Side-chain edits in a nanobody against a DUF6456 domain-containing protein

The target is a DUF6456 domain-containing protein from Hyphomicrobiales: MASRGVLDPAQVAAADRFRALFEAMGGKGAGAIDYGRERVDGGKAREPITERQMNAGRELARCRDLLGARLYGLVCAVCGEGYALHEVAGKEKRARLVAADMLRMGLDDLAAMWRLATRR

The starting nanobody, numbered sequentially along the chain, is: QVQLVETGGGLVQPGGSLRLSCTASGFIFGFPYDHWVRQAPGKGLEWLSGIKLRGDRTFYADSVKGRFTISRDNAKNTLYLQMNSLQPDDTAVYFCAKGFTPGSIGGIAYWGQGTQVTVSS

Folding the sequences together gives this model.
């Protein structure tokens, strides 16, 4: 996921933690589990959720609230789903550089929330 | 400013077909999911279909499964909805959307402007 030339150690740690939370949710993210709402995928009854999924869902919701929709979406795509920058931003170099900067901003915010960037 | 623009709506007779397209203007980064959502007159929003950014997995509400097909052209970053066997109850404003969940309108970050689809004899 992270390029060695793009992310610092705190950003890598944040990305790794986010991915672990994302994978605990079965790769779905914070909005996939919403106790007050029906799932609309096919109209089937809601599947049971585990305590692990519930805890990960709450933490992912905190990430979404912190980052806002745009940054959270980018972090989900790159860190959660594993898309490359050119897949999320297109092939233009300028767009990829902007996406990289925004990704770093989002990961910095997560690292701060999780206290991963001590002494800086 | 980022905008999503739907095209392809219009008036069609029952049993007919339409193909909707959605394009983005401005800088927009890929979200994990693209969606189609509709709003019938006087009703709430109804999620219809979703597709992963890479296009490798699709999702449908039961109300449209088998009749509607979501797809995307990754080279053009264009989202499509092929709608077949349309009925009067499909009359609505149709929105494309980008978000981070496969089957929830709560996970939608960007909405299109909407295009009217009217199914009437």
């Amino acid at each position: 996921m992270a390029s060695r030339g793009v992310l610092d150690p705190a950003q890598v740690a944040a990305a790794d933690r986010f991915r672990a939370l994302f994978e605990a949710m079965g790769g779905k993210g914070a909005g996939a589990i919403d106790y007050g709402r029906e799932r609309v995928d096919g109209g089937k009854a809601r599947e049971p959720i585990t305590e692990r999924q519930m805890n990960a869902g709450r933490e992912l919701a905190r990430c979404r609230d912190l980052l806002g929709a745009r940054l959270y979406g980018l972090v989900c795509a790159v860190c959660g789903e594993g898309y490359a920058l050119h897949e999320v931003a297109g092939k233009e170099k300028r767009a990829r550089l902007v996406a990289a900067d925004m990704l770093r901003m989002g990961l910095d915010d997560l690292a701060a929330m999780w206290r991963l960037a001590t002494r800086r | 400013q980022v905008q999503l623009v739907e095209t392809g709506g219009g008036l069609v007779q029952p049993g007919g077909s339409l193909r909707l397209s959605c394009t983005a203007s401005g800088f927009i980064f890929g979200f994990p999911y693209d969606h189609w959502v509709r709003q019938a007159p006087g009703k709430g929003l109804e999620w219809l279909s979703g597709i992963k950014l890479r296009g490798d997995r699709t999702f449908y509400a039961d109300s449209v499964k088998g009749r509607f097909t979501i797809s995307r052209d990754n080279a053009k970053n264009t989202l499509y909805l092929q709608m077949n066997s349309l009925q009067p109850d499909d009359t609505a404003v149709y929105f494309c959307a980008k978000g981070f969940t496969p089957g929830s309108i709560g996970g939608i970050a960007y909405w299109g402007q909407g295009t009217q689809v009217t199914v009437s004899s």

All structures and outcomes here are computed predictions, not measurements, and real binding may differ.

Relative to the starting design, F100L is predicted to make the nanobody a poorer binder. F100 sits in the binder's CDR3, where its ring lies against the helical target residues R64, A69, Y72 and G73. The leucine variant cannot be placed reliably, so there are no new contacts to compare. Leucine is still hydrophobic, which suggests that this patch needs the breadth of a ring as well. The start remains the working design.

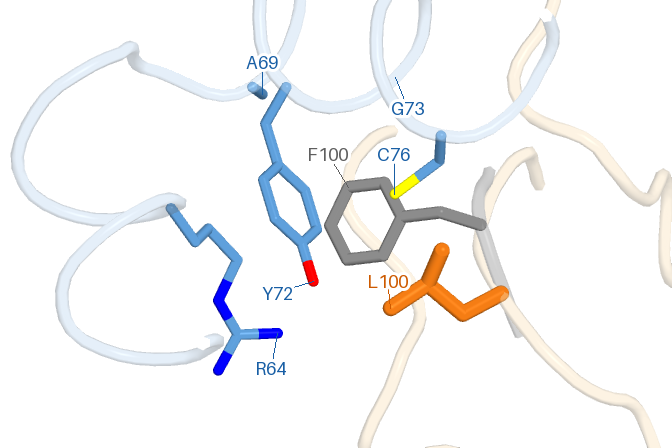
F100L, with the old side chain in gray, the new one in orange and target residues R64, A69, Y72, G73 and C76 in blue. In every panel, a dashed line is a polar contact in that particular model; some don't hold up in repeat predictions, and the text doesn't count them.

Following K52H, the target is expected to be bound less well than by the working design. K52, in CDR2, forms a salt bridge with target E81, and with histidine there the binding mode becomes uncertain. Histidine is shorter than lysine and mostly uncharged at neutral pH, so it is probably a poor partner for that carboxylate. K52 stays.

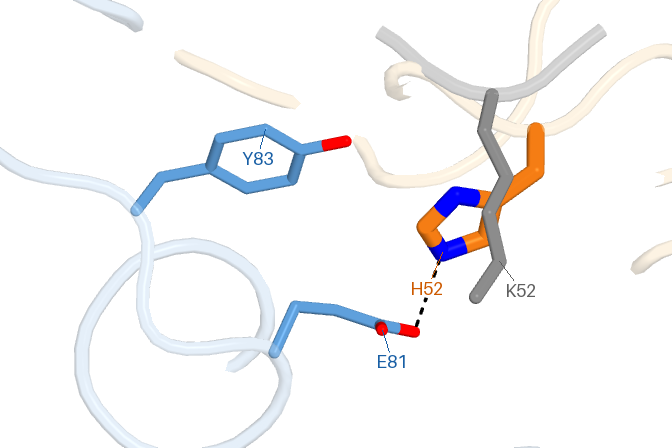
K52H beside target E81 and Y83.

For F100Y, the prediction is that binding strengthens. Tyrosine keeps the packing against target Y72 and G73, picks up C76 and gives up R64, while the contact with A69 becomes a hydrogen bond to its backbone. The nanobody also shifts, and its R54 loses a backbone hydrogen bond to target Y83. My reading is that the ring preserves the fit against the helix while the hydroxyl adds a polar group that the site can use. F100Y joins the working design.

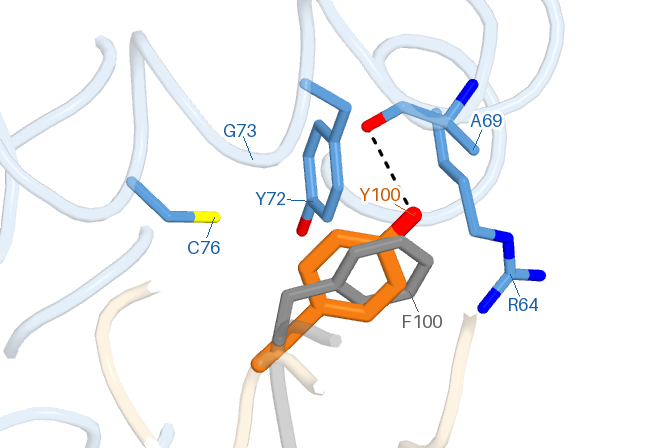
F100Y among target R64, A69, Y72, G73 and C76.

Next is G30N+T101G, and its modelled consequence for complex formation is a gain. In CDR1, N30 makes the same backbone-to-backbone hydrogen bond with target V88 that glycine does, and CDR3 position 101 has no stable contact before or after. The binder does settle differently: its F29 trades target V98 and A99 for R70 and V88, and its P32 leaves target C76. The contacts at the edited positions don't explain the gain, and neither edit can be credited alone. Both are carried forward.

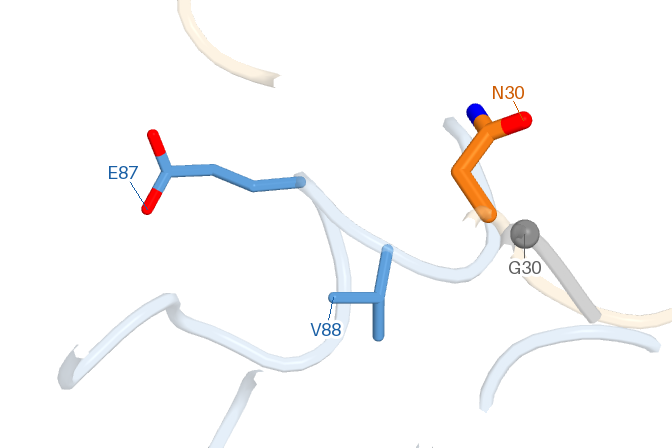
G30N next to target E87 and V88.

Compared with the working design, N30V gives a much poorer predicted binder. Valine rests against target V88, but the backbone hydrogen bond to that residue is gone. A side chain that branches at the beta carbon restricts the backbone more than glycine or asparagine does, and may keep CDR1 from taking the shape this bond requires. N30 is kept.

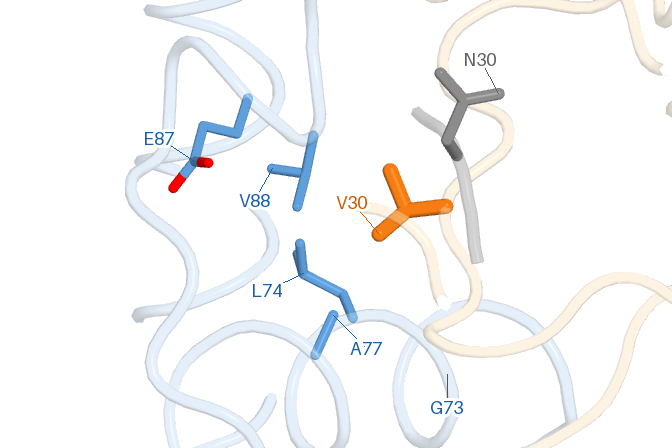
N30V with target L74, A77, E87 and V88.

After N30I, the target is expected to be held far more weakly. No dependable arrangement of the complex emerges, so I can't say what becomes of the hydrogen bond to target V88. Isoleucine is beta-branched like valine, and the result fits the same idea about backbone shape. The working design is unchanged.

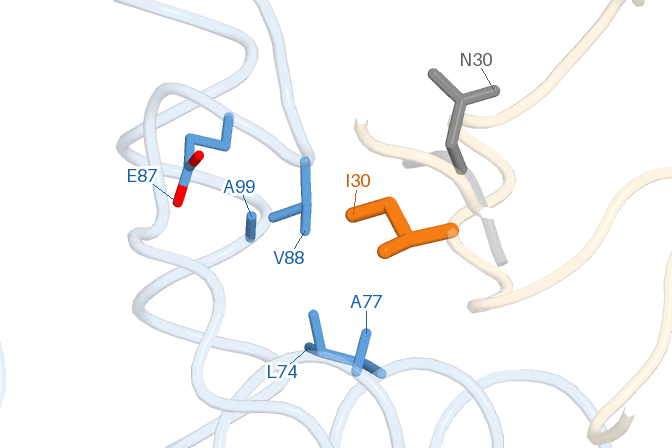
N30I with target L74, A77, V88 and A99.

The expectation for Y100R is that it weakens binding severely. Tyrosine hydrogen-bonds to the backbone of target A69 and covers Y72, G73 and C76, whereas the arginine variant finds no convincing placement. Arginine can donate hydrogen bonds too, but it is flexible, lacks the aromatic ring and would bring a positive charge near target R64. Any of these could contribute, and Y100 stays.

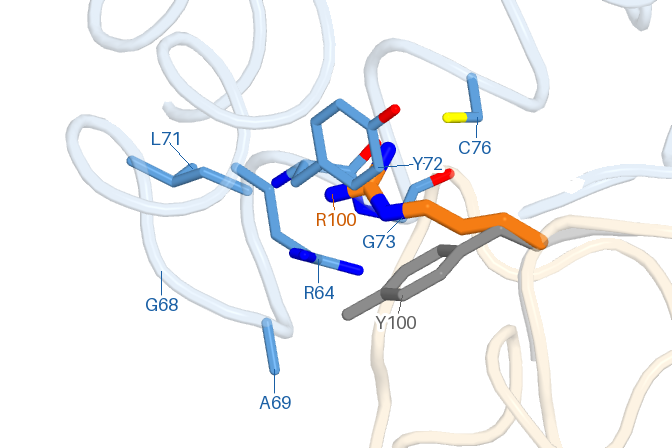
Y100R laid onto the earlier design's pose, with target R64, A69, Y72, G73 and C76.

With G103H, the computed effect on complex formation is about nil. This CDR3 glycine only grazes target E38, and histidine finds no lasting partner. There seems to be little to lose here and nothing for the larger side chain to grip. The working design keeps G103.

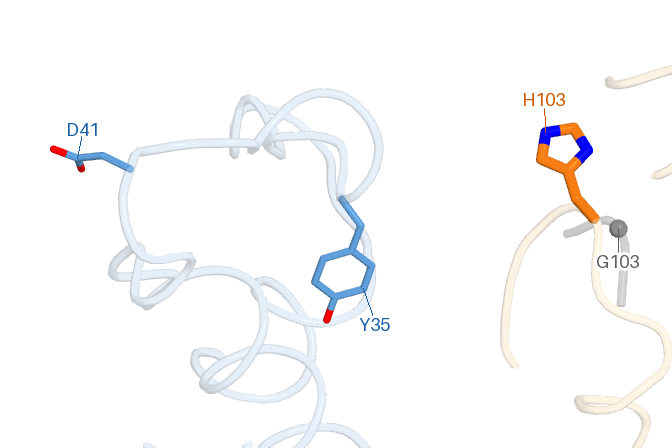
G103H near target Y35 and D41.

Relative to the working design, F29V makes the nanobody a better binder in the prediction. Phenylalanine at this CDR1 position touches target R70, L74, V88 and M102, while valine sits against L74, A99 and M102, an entirely nonpolar set of helical residues. CDR3 responds as well: G103 gains a backbone-to-backbone hydrogen bond with target Y35, S104 meets target I33, and Y100 loses its hydrogen bond to target A69.

The smaller side chain plausibly fits this hydrophobic patch more neatly and lets the other loops settle. Evidently a design can also improve without the Y100 hydrogen bond. F29V is carried forward.

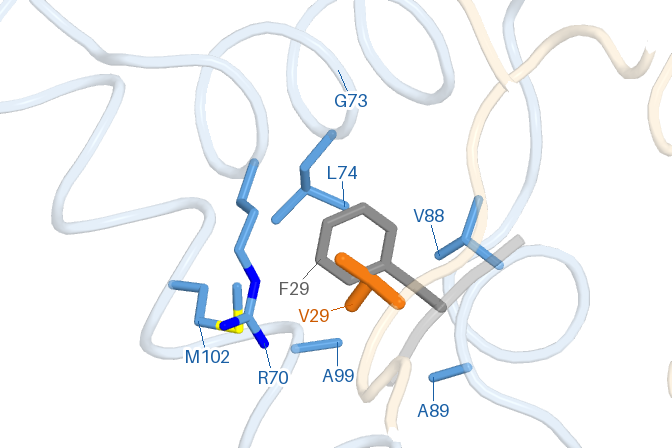
F29V among target R70, L74, V88, A99 and M102.

Following G103D, the target is predicted to be bound about as well as before. Aspartate makes no persistent contact, and the backbone hydrogen bond with target Y35 disappears. Binder S104 also comes away from target A32 and I33, and binder I105 from Y35. Since all this costs so little, these CDR3 contacts are probably peripheral. The edit is not adopted.

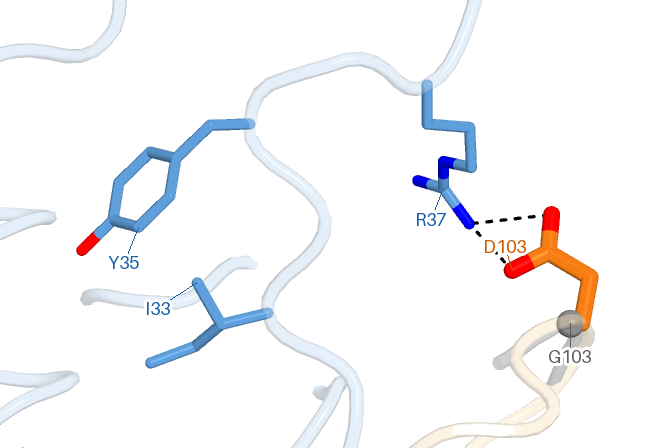
G103D near target I33, Y35 and R37.

For V29F+G106D, the modelling says that binding weakens. Phenylalanine returns to target R70, L74, V88 and M102, giving up A99. In CDR3, G106 brushes target G31 and Y35, while its aspartate replacement engages nothing consistently. Binder Y100 regains its bond to target A69, but G103 lets go of target Y35, and S104 of A32 and I33. This largely reverses the F29V changes, so the phenylalanine may be enough to explain the loss, and the effect of G106D alone is unknown. Neither edit is kept.

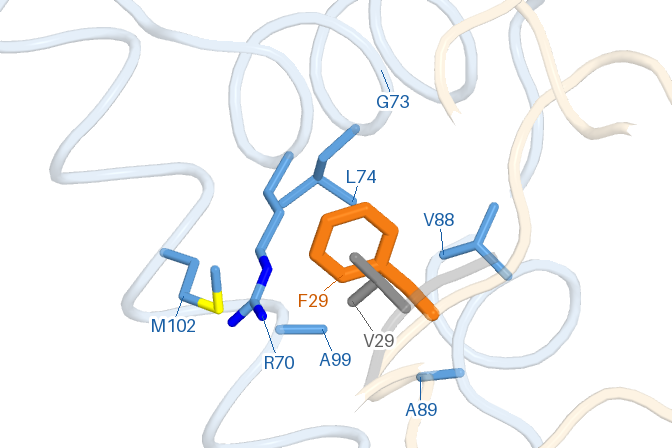
V29F among target R70, L74, V88, A99 and M102.

Then comes G101N, whose computed consequence for the complex is a loss. Glycine lightly touches target K28, and asparagine skims the target stretch from K28 to A32 without taking hold. Binder F31 and P32 gain packing on target R70 and G73 respectively, while G103 loses target Y35 and S104 loses A32 and I33. Similar losses are tolerated with G103D, so the contacts don't fully explain this result. CDR3 may benefit from glycine's small size or flexibility here, and G101 stays.

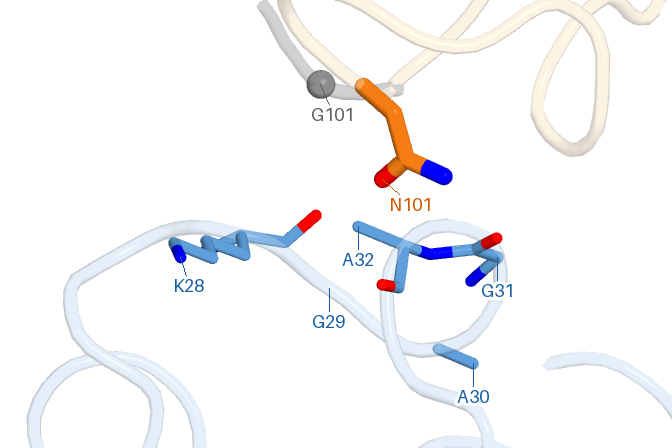
G101N along target K28, G29, A30, G31 and A32.

Set against the working design, N30W is modelled as a far poorer binder. Asparagine both hydrogen-bonds through its backbone to target V88 and leans on it. Tryptophan loses the bond and spreads over target L74, V88 and M102, while binder V29 loses L74, A99 and M102. The return of the bond from Y100 to target A69 does not compensate. The indole appears to compete with its own neighbor for the hydrophobic patch, a reminder to check what a large side chain displaces. N30 is retained.

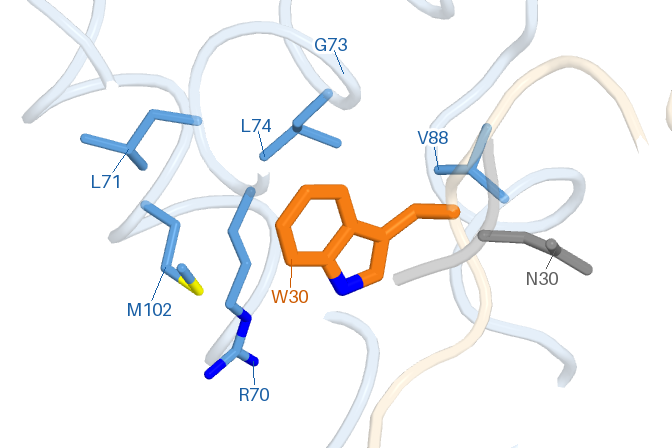
N30W among target R70, L74, V88 and M102.

With I105L in place, the target is expected to be bound about equally well. Isoleucine in CDR3 lies against target Y35, whereas leucine has no settled contact. The binder shifts, bringing its I28 onto target M102 and separating G103 from target Y35 and S104 from target I33. The new CDR1 contact may offset the losses, or they may simply matter little. I105 stays.

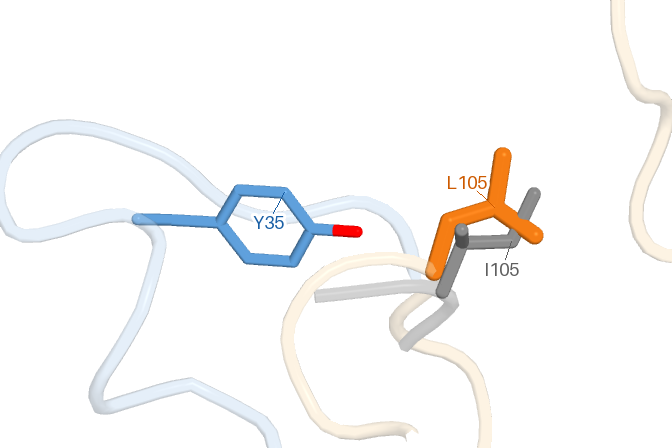
I105L beside target Y35.

The prediction for Y100L is that it weakens binding sharply. Leucine still reaches target Y72 and C76 but no longer covers G73, and binder G103 and S104 lose their contacts with target Y35, A32 and I33. A glycine in a helix leaves a shallow, open spot on which a flat ring can lie. Leucine has now fallen short of both phenylalanine and tyrosine, which points to the ring as the important feature. Y100 is kept.

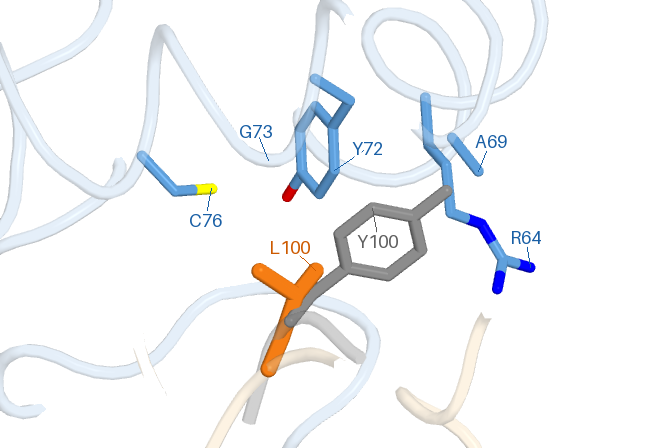
Y100L with target A69, Y72, G73 and C76.

As for S104F, the modelled result for complex formation is no real difference. Serine hydrogen-bonds to the backbone of target G31 and nestles against A32 and I33, all in a loop, while phenylalanine only skirts Y35 and G36. As the binder repositions, Y100 regains its bond to target A69, G106 makes a backbone hydrogen bond to target R64, and I28 leaves target V98. These exchanges seem to roughly cancel, and the working design keeps S104.

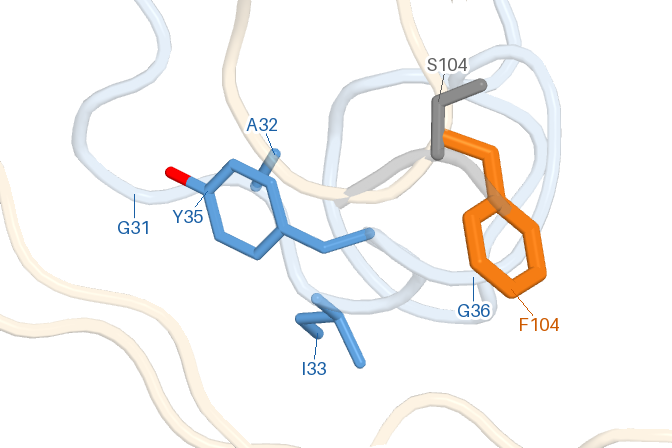
S104F near target G31, A32, I33, Y35 and G36.

Relative to the working design, P32W is predicted to make a much poorer binder. This CDR1 proline sits against target A77 on a helix, and the tryptophan variant yields no trustworthy complex. There is probably too little room for an indole, and removing proline may also loosen the loop, though this variant can't separate the two effects. P32 stays.

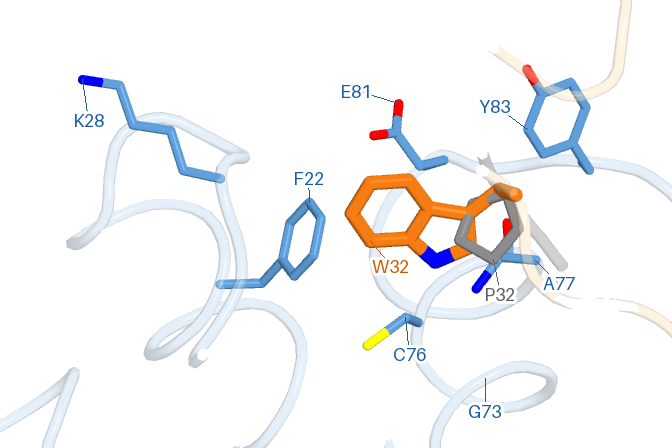
P32W with target G73, C76, A77, E81 and Y83.

Following S104D, the target is expected to be bound about as well as by the working design. Aspartate gives up serine's hydrogen bond to target G31 and its packing on A32 and I33, with nothing stable in their place. The binder moves, and its G103 and I105 both lose target Y35. That an acid and a large aromatic are both tolerated suggests position 104 contributes little. The edit is not taken up.

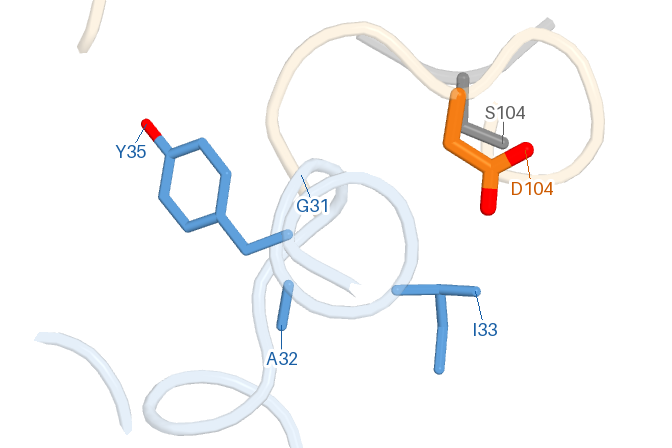
S104D near target G31, A32, I33 and Y35.

The best design overall is the start with F29V+G30N+F100Y+T101G. It is predicted to bind far better than the start, with moderate confidence in the modelled interface. Its sequence is: QVQLVETGGGLVQPGGSLRLSCTASGFIVNFPYDHWVRQAPGKGLEWLSGIKLRGDRTFYADSVKGRFTISRDNAKNTLYLQMNSLQPDDTAVYFCAKGYGPGSIGGIAYWGQGTQVTVSS

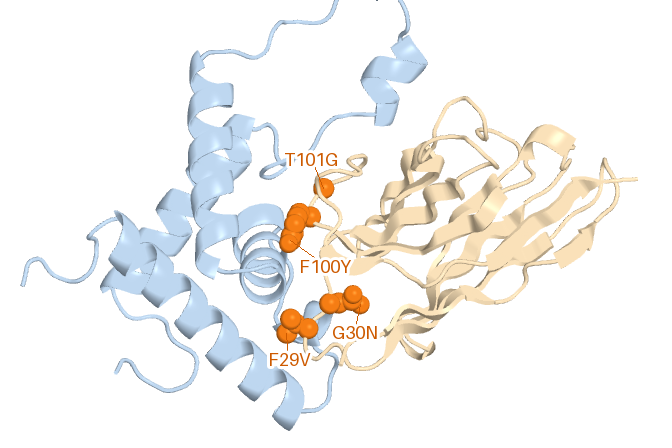
The whole final complex, with the target in pale blue, the binder in pale orange and the side chains that differ from the start as orange spheres.

Taken together, the predictions favor a binder that holds this target through CDR1, CDR2 and position 100. At 100 they favor an aromatic ring over target Y72, G73 and C76, with tyrosine ahead of phenylalanine. In CDR1 they favor a compact hydrophobic residue at 29 for target L74, A99 and M102, a residue at 30 that preserves the backbone hydrogen bond to target V88, and proline at 32 against target A77. Asparagine at 30 together with glycine at 101 is the best pairing tried. In CDR2, lysine at 52 suits target E81. Binder Y33, L53 and R54 also contact the region from target E81 to V88, but no variant tests them.

The predictions argue against leucine or arginine at 100, histidine at 52, asparagine at 101, beta-branched or bulky residues at 30, and large aromatics at 29 or 32. The edits tried at binder positions 103 to 105 make little difference even when visible contacts vanish, so that stretch looks much less important to preserve than the close fit against the target's helices.